Target, a dipeptidylpeptidase IV N-terminal domain-containing protein from candidate division KSB1 bacterium 4572_119 (possibly one domain of it): MDPDGSNQRQLTFTPDWQEGGSFFMPDNESIIFRAWKKEVEGQRGMPMTIFTIKDDGTGLKQITHDEGTNWAPFPAPDGKHFVFVKVLPPHNFEIFLMNLETGEQRQLTFNKAFDGFPVISPDGQTLVFASSRDAAPGERSLTLYLMDVSSLNLAAK

Starting design, a 76-residue minibinder: STRVLTKTIIVPVDDLDDIYYEFSDEVIEYAQEVLRLLEGGRRIERVRVTFEELDDDDDDDGIPVRVTLRIEFEDD

Here is the predicted structure of the unmutated complex.
């Protein structure tokens, strides 16, 4: 095993799984990421699950438990929340906030256009996300939006 | 004066209906650059990501898509 616990194998799963979209949590010891089974790749509505793990490969924890597509996690500076994209039926991408301690989820965006790629500013006050709500008919384009999320108290302690 | 930052990448996409899954890291980095510009006091005029399907001369690796990330801002 390499010194950091990473090598050519997947750290936490059998060869049937893929992982991506990883970020260190603010504690610099845990990593939040998404994972999915290779067998579902390319399927519409591909199931994806969000996990955390310590950077030494121990302490794997499943964070989302539904069969839907849970995608693009981004940790809040407080180390207790993260934002992510959930695909709502039939094919509606929306940004959610999740509390890692309680499991409570809260929807943040409500426009039926695509809303995704969330990023929280380092001070915890601003959510940036991409949306197709301003795309012309037939155009594949996204515009970035800013949302004041200071009322959610996401700043580092 | 107006400045434009443009970044373009080519991404193979297996299914155009799921195009957004294939380049999230790039859009995330782009969103973080927008935040850096705002923290620097810049006025952002327009921010867009566009996708253009390219001709596929080889059908073995999915559909090549040009992703263009563009920021227009005032630089003084």
């Amino acid at each position: 095993m390499d010194p950091d616990g990473s090598n050519q194998r997947q750290l936490t799963f059998t060869p049937d799984w893929q992982e991506g979209g990883s970020f260190f949590m603010p504690d610099n010891e845990s990593i939040i990421f998404r994972a999915w089974k290779k067998e579902v790749e390319g399927q519409r509505g591909m199931p994806m699950t969000i996990f955390t793990i310590k950077d030494d490969g121990t302490g794997l924890k499943q964070i989302t438990h539904d069969e839907g597509t849970n995608w693009a996690p981004f940790p809040a500076p407080d180390g207790k929340h993260f934002v992510f994209v959930k695909v709502l039926p039939p094919h509606n991408f929306e940004i959610f906030l999740m509390n890692l301690e309680t499991g409570e989820q809260r929807q943040l965006t409500f426009n039926k256009a695509f809303d995704g790629f969330p990023v929280i500013s380092p001070d915890g006050q601003t959510l940036v996300f991409a949306s197709s709500r301003d795309a012309a008919p037939g155009e594949r384009s996204l515009t970035l939006y800013l949302m004041d999320v200071s009322s959610l108290n996401l700043a580092a302690k | 004066s107006t400045r434009v930052l443009t970044k373009t990448i080519i991404v193979p996409v297996d299914d155009l209906d799921d195009i957004y899954y294939e380049f999230s890291d790039e859009v995330i980095e782009y969103a973080q650059e927008v935040l850096r510009l705002l923290e620097g006091g810049r006025r952002i005029e327009r921010v867009r990501v566009t996708f253009e399907e390219l001709d596929d001369d080889d059908d073995d690796d999915g559909i090549p898509v040009r992703v263009t990330l563009r920021i227009e801002f005032e630089d003084d």

The site had two parts. The binder's first helix lay across a largely hydrophobic target surface that included Trp71, Phe93, Phe114, Phe117 and Val119. Its second strand ran beside target residues Arg140 to Leu144, making backbone hydrogen bonds. All structures and changes in binding described here were predicted, not measured.

Every change is to the binder, and the baseline is the best design so far.

## Trial 1

After Asp18→Gln + Phe51→Glu, the binder showed a large loss in predicted affinity. Asp18, in a loop, had only grazed the target, whereas strand residue Phe51 had packed against target Arg140, Ser141 and Leu142. Swapping that ring for a charge may have been the cost, but the variant could not be placed reliably on the target.

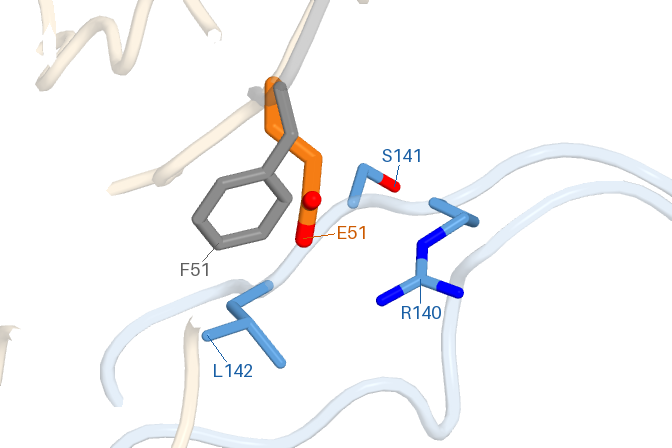
Phe51→Glu beside target Arg140, Ser141 and Leu142, with the old side chain gray, the new one orange and target residues blue. Dashes in these pictures mark polar contacts in a single prediction; only those that persist from model to model count as bonds in the text.

## Trial 2

Val47→Ala + Thr50→Val was expected to strengthen binding greatly, and became the baseline. Ala47 kept its packing on target Leu144 and added a backbone hydrogen bond to it, while position 50 still made little contact. Binder Glu53 gained a salt bridge to target Arg140, and binder Asp17 lost one to Arg44. The smaller alanine perhaps let the strands close up, though neither change was tested alone.

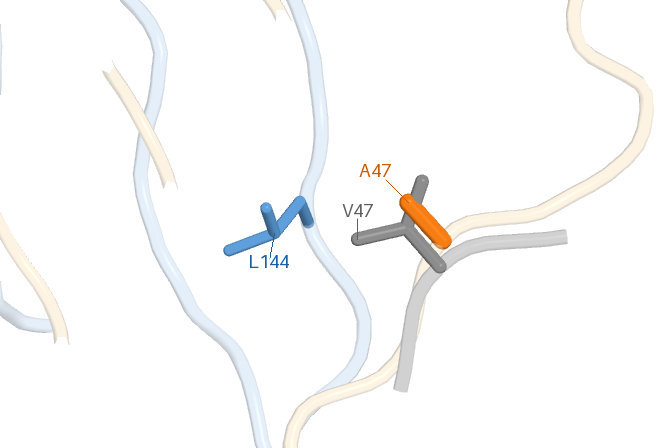
Val47→Ala beside target Leu144.

## Trial 3

Ala31→Gly was computed to be unfavorable for binding. The alanine's methyl group had reached from the helix to target Val119 and Val128. Glycine lost that packing, and its flexibility may also have loosened the helix.

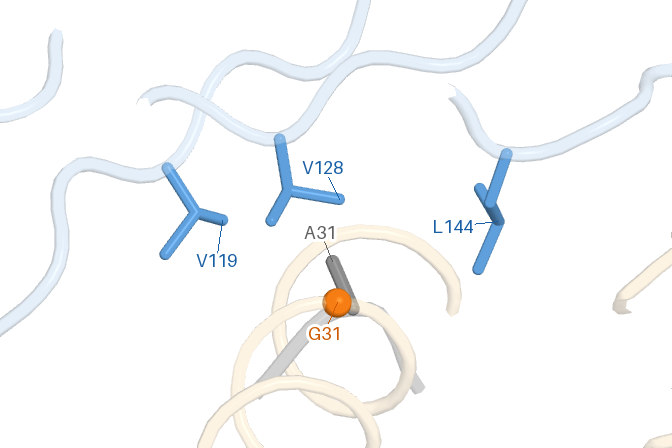
Ala31→Gly with target Val119, Val128 and Leu144.

## Trial 4

The Ile28→Thr + Glu52→Asn variant and the baseline were predicted to bind about equally. On the helix, Ile28 had packed against target Phe23, Phe74, Phe117 and Val119, and threonine kept only Phe23. Strand position 52 had no lasting contact either way. The contacts did not explain why the lost packing mattered so little.

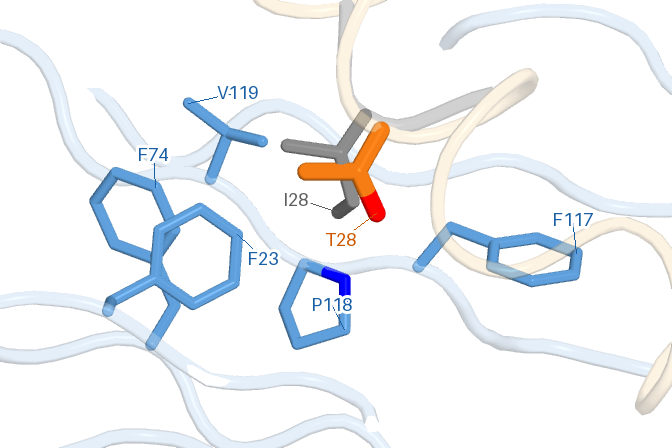
Ile28→Thr with target Phe23, Phe74, Phe117 and Val119.

## Trial 5

After Leu38→Phe, modelled affinity stayed level with the baseline. Both side chains packed on target Leu146 from late in the helix, and the larger ring found no new partner.

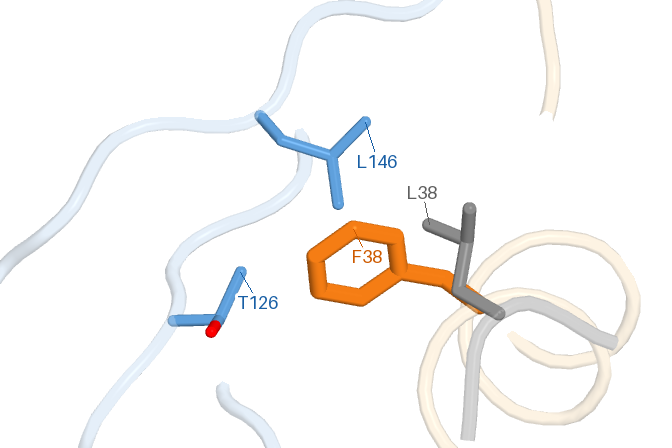
Leu38→Phe near target Thr126 and Leu146.

## Trial 6

The prediction was that Tyr21→Asn + Ile28→Glu weakened binding. Helix residue Tyr21 had packed on target Met48, Thr69, Trp71 and Phe93, with a hydrogen bond to Arg34 that involved backbone. Asparagine only brushed Arg34 and Trp71. Glu28 kept just target Phe23, as threonine had without penalty, so the lost tyrosine was a likely cause, although a charge near hydrophobic residues could also have hurt.

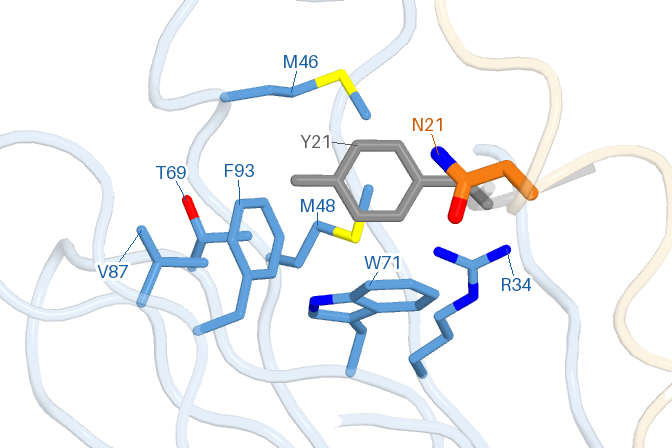
Tyr21→Asn among target Arg34, Met48, Thr69, Trp71 and Phe93.

## Trial 7

Tyr20→Arg + Arg48→Ala had an unfavorable computed effect. On the helix, Tyr20 had packed against target Phe114, Phe117 and Leu142; arginine lay against Phe93 and Phe114 instead, and binder Tyr21 lost some packing. On the strand, Ala48 gave up the salt bridge to target Glu139 and the packing on Thr143. Either change could have been responsible.

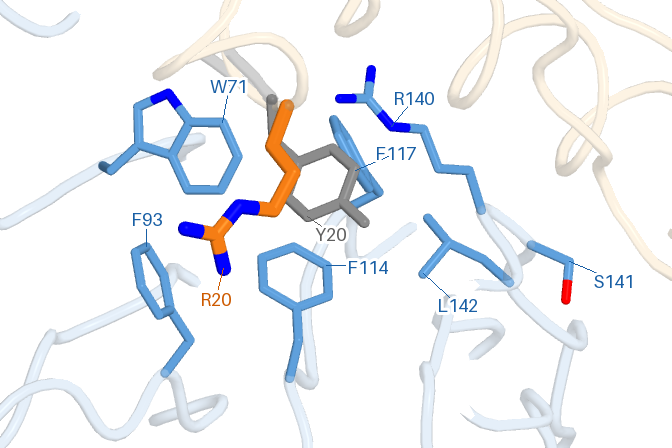
Tyr20→Arg with target Phe93, Phe114, Phe117 and Leu142.

## Trial 8

Set against the baseline, the Ile28→Val variant was expected to bind about the same. Valine kept target Phe23, Phe74 and Val119 but no longer reached Phe117. Isoleucine's extra carbon seemed dispensable.

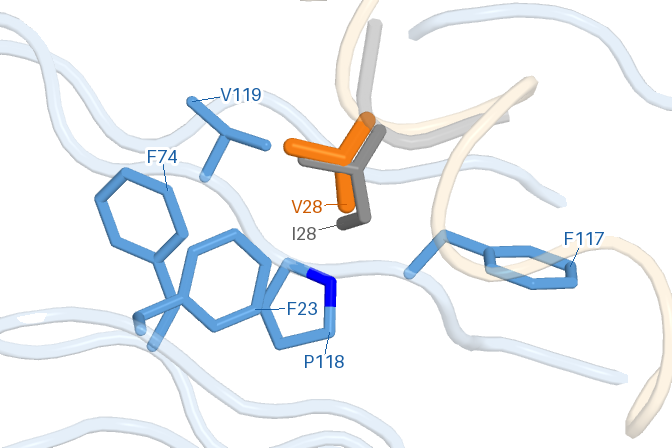
Ile28→Val with target Phe23, Phe74, Phe117 and Val119.

## Trial 9

After Ile19→Met + Ile28→Thr, predicted affinity roughly matched the baseline. Met19, early in the helix, packed on target Arg140 as isoleucine had. Thr28 retained only target Phe23 and Phe74, again suggesting that this position tolerated a smaller side chain.

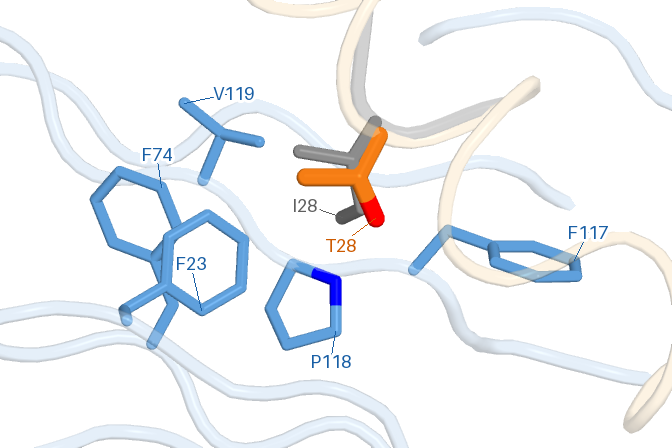
Ile28→Thr near target Phe23, Phe74, Phe117 and Val119.

## Trial 10

Ser24→Tyr + Phe51→Asn was predicted to weaken binding. On the helix, Tyr24 added packing on target Gly21, Trp71 and Ala72 to serine's contact with Phe117. Asn51 kept the backbone pairing with target Arg140 and added a hydrogen bond to its backbone, but lost Leu142. That hydrophobic contact may have been worth more than the gains, or the bulky tyrosine may have fitted poorly.

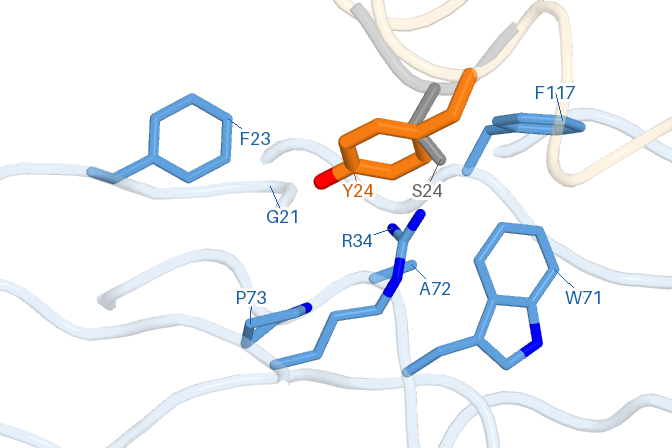
Ser24→Tyr with target Gly21, Trp71, Ala72 and Phe117.

## Trial 11

For Asp18→Glu + Tyr20→Ala, the modelled effect on binding was unfavorable. Loop position 18 only skimmed the target with either acid. Ala20 kept target Phe117 but lost Phe114 and Leu142, making the missing ring the likelier cause.

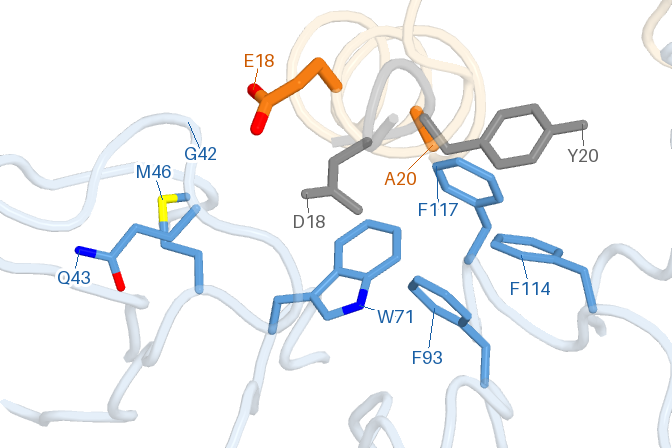
Tyr20→Ala and Asp18→Glu with target Gly42, Gln43, Met46, Phe114 and Phe117.

## Trial 12

The Tyr21→Phe + Ala47→Gly variant was computed to bind more weakly than the baseline. Phe21 kept target Met48 and Trp71 but lost Thr69, Phe93 and the hydrogen bond to Arg34. Gly47 kept its backbone bond to target Leu144 but no longer packed on it. Both the hydroxyl and the methyl may have mattered.

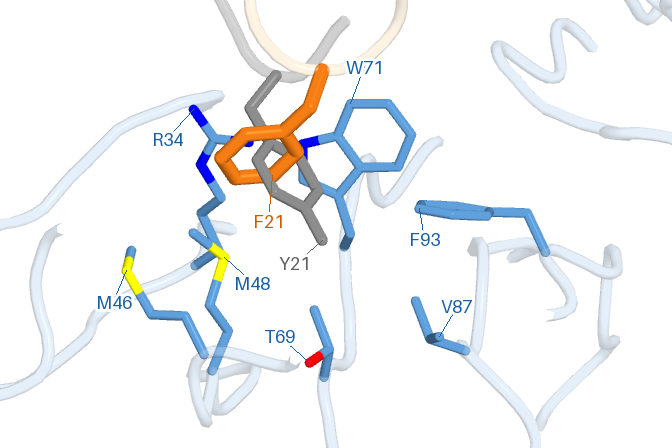
Tyr21→Phe among target Arg34, Met48, Thr69, Trp71 and Phe93.

## Trial 13

After Val50→Tyr, expected affinity was about that of the baseline. The ring packed on target Ser141, which valine had hardly reached, and binder Arg48 gained a hydrogen bond to Thr143. Binder Glu53 lost its salt bridge to target Arg140, possibly offsetting those gains.

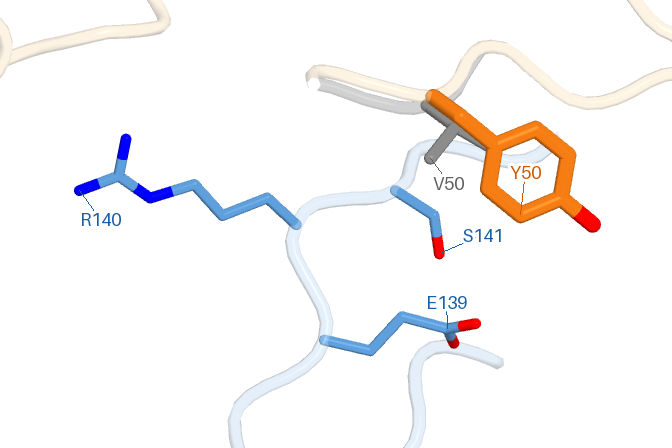
Val50→Tyr beside target Glu139, Arg140 and Ser141.

## Trial 14

The prediction for Phe23→Lys was that binding stayed much the same. This helix position was marginal, grazing target Phe117 before and Arg34 after. Binder Tyr20 moved from target Phe114, Phe117 and Leu142 to Arg140, while binder Tyr21 picked up Phe114 and Glu22 reached Trp71, perhaps compensating.

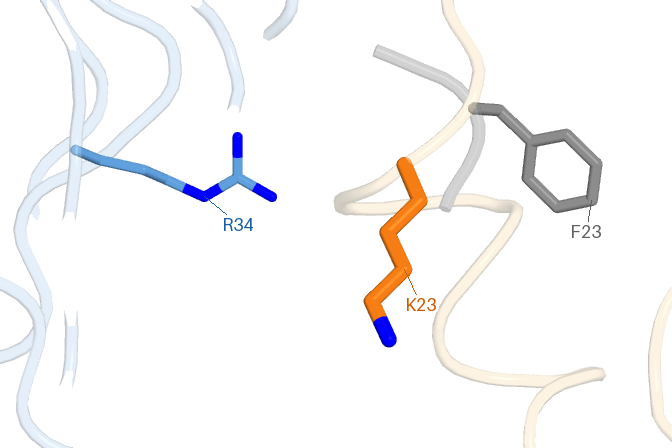
Binder Phe23→Lys near target Arg34.

## Trial 15

Arg46→Ser + Arg48→Tyr + Val49→Gln was computed to be strongly unfavorable. Of these strand residues, Arg46 had had little contact to lose. Tyr48 gave up the salt bridge to target Glu139. Gln49 kept the backbone bond to target Leu142, but its packing shifted there from Leu144. The lost charge pair and a polar group among leucines were both plausible causes.

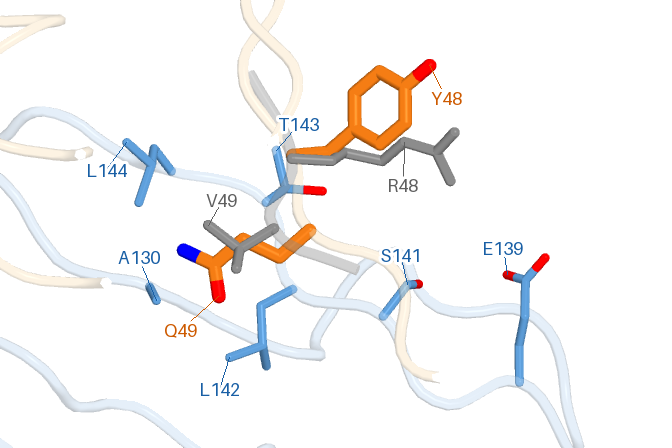
Val49→Gln and Arg48→Tyr with target Glu139, Leu142, Thr143 and Leu144.

## Trial 16

Compared with the baseline, the Ser24→Glu variant was predicted to bind more tightly, and it was carried forward. Serine had packed only on target Phe117. Glutamate formed a salt bridge with target Arg34 and packed on Trp71 and Ala72. It probably suited the spot because its carbons could rest on the aromatic surface while its charge reached the arginine.

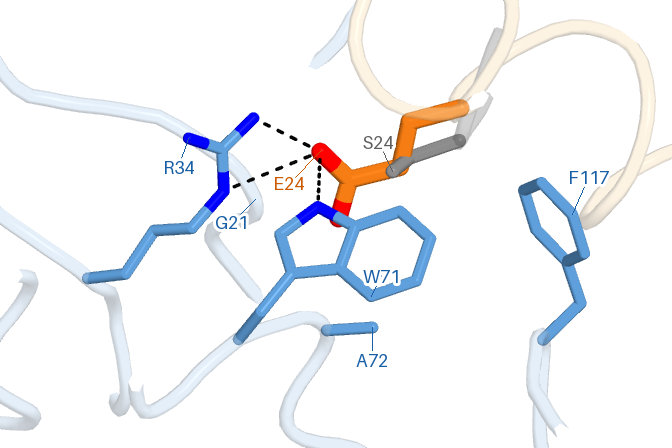
Ser24→Glu with target Arg34, Trp71, Ala72 and Phe117.

## Trial 17

After Val11→Lys + Ile28→Thr + Arg46→Ser, modelled affinity was on a par with the new baseline. Position 11, on the first strand, made no stable contact, and Ser46 lost only a glancing one. Thr28 again kept just target Phe23, while binder Glu24 picked up Phe117. This suggested that Arg46→Ser had not driven the loss in trial 15.

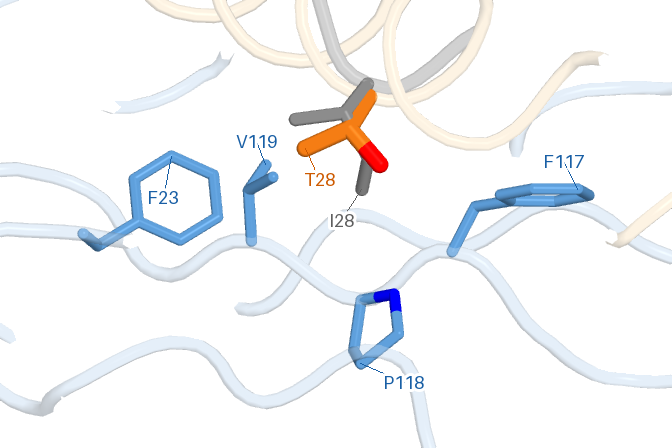
Ile28→Thr with target Phe23, Phe117 and Val119.

## Trial 18

Gln32→Met + Phe51→Trp + Gly62→Leu was expected to strengthen binding, and became the baseline. On the helix, Met32 added target Phe23 and Phe74 to glutamine's contact with Val119. Trp51 kept its backbone bond and its packing on target Arg140 and Leu142, and also covered Ser141. Leu62, on the third strand, had no lasting target contact. Broader hydrophobic packing was a plausible reason, but no change was isolated.

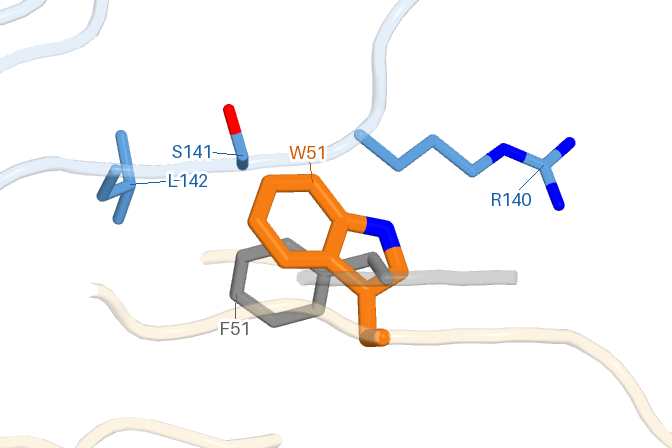
Phe51→Trp beside target Arg140, Ser141 and Leu142.

## Final design

The best design overall carried Ser24→Glu + Gln32→Met + Val47→Ala + Thr50→Val + Phe51→Trp + Gly62→Leu. It was predicted to bind far better than the start, with a confidently modelled interface.

Final sequence: STRVLTKTIIVPVDDLDDIYYEFEDEVIEYAMEVLRLLEGGRRIERARVVWEELDDDDDDDLIPVRVTLRIEFEDD

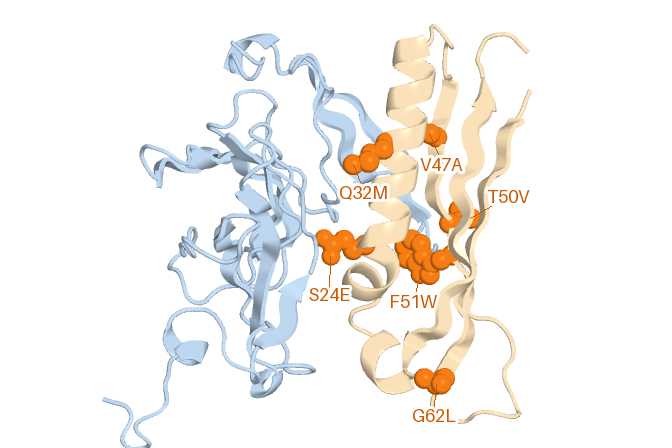
The final complex, with the target pale blue, the binder pale orange and side chains that differ from the start as orange spheres.

## What the target wanted

On the binder's helix, the predictions favored tyrosines at 20 and 21 against the aromatic surface of target Trp71, Phe93, Phe114 and Phe117. They favored glutamate at 24 to pair with target Arg34, alanine over glycine at 31, and possibly methionine at 32 against target Phe23 and Phe74.

On the binder's second strand, they favored backbone pairing with target Arg140, Leu142 and Leu144. The preferred side chains were alanine at 47, arginine at 48 facing target Glu139, valine at 49 and a large aromatic at 51. Only the preferences at 24 and 31 rested on single changes; the rest were inferred from combinations.

Binder positions 23, 38 and 50 tolerated the replacements tried, and 28 accepted valine or threonine. The predictions argued against replacing the tyrosines or Arg48, glycine at 31 or 47, and polar or charged side chains at 49 or 51.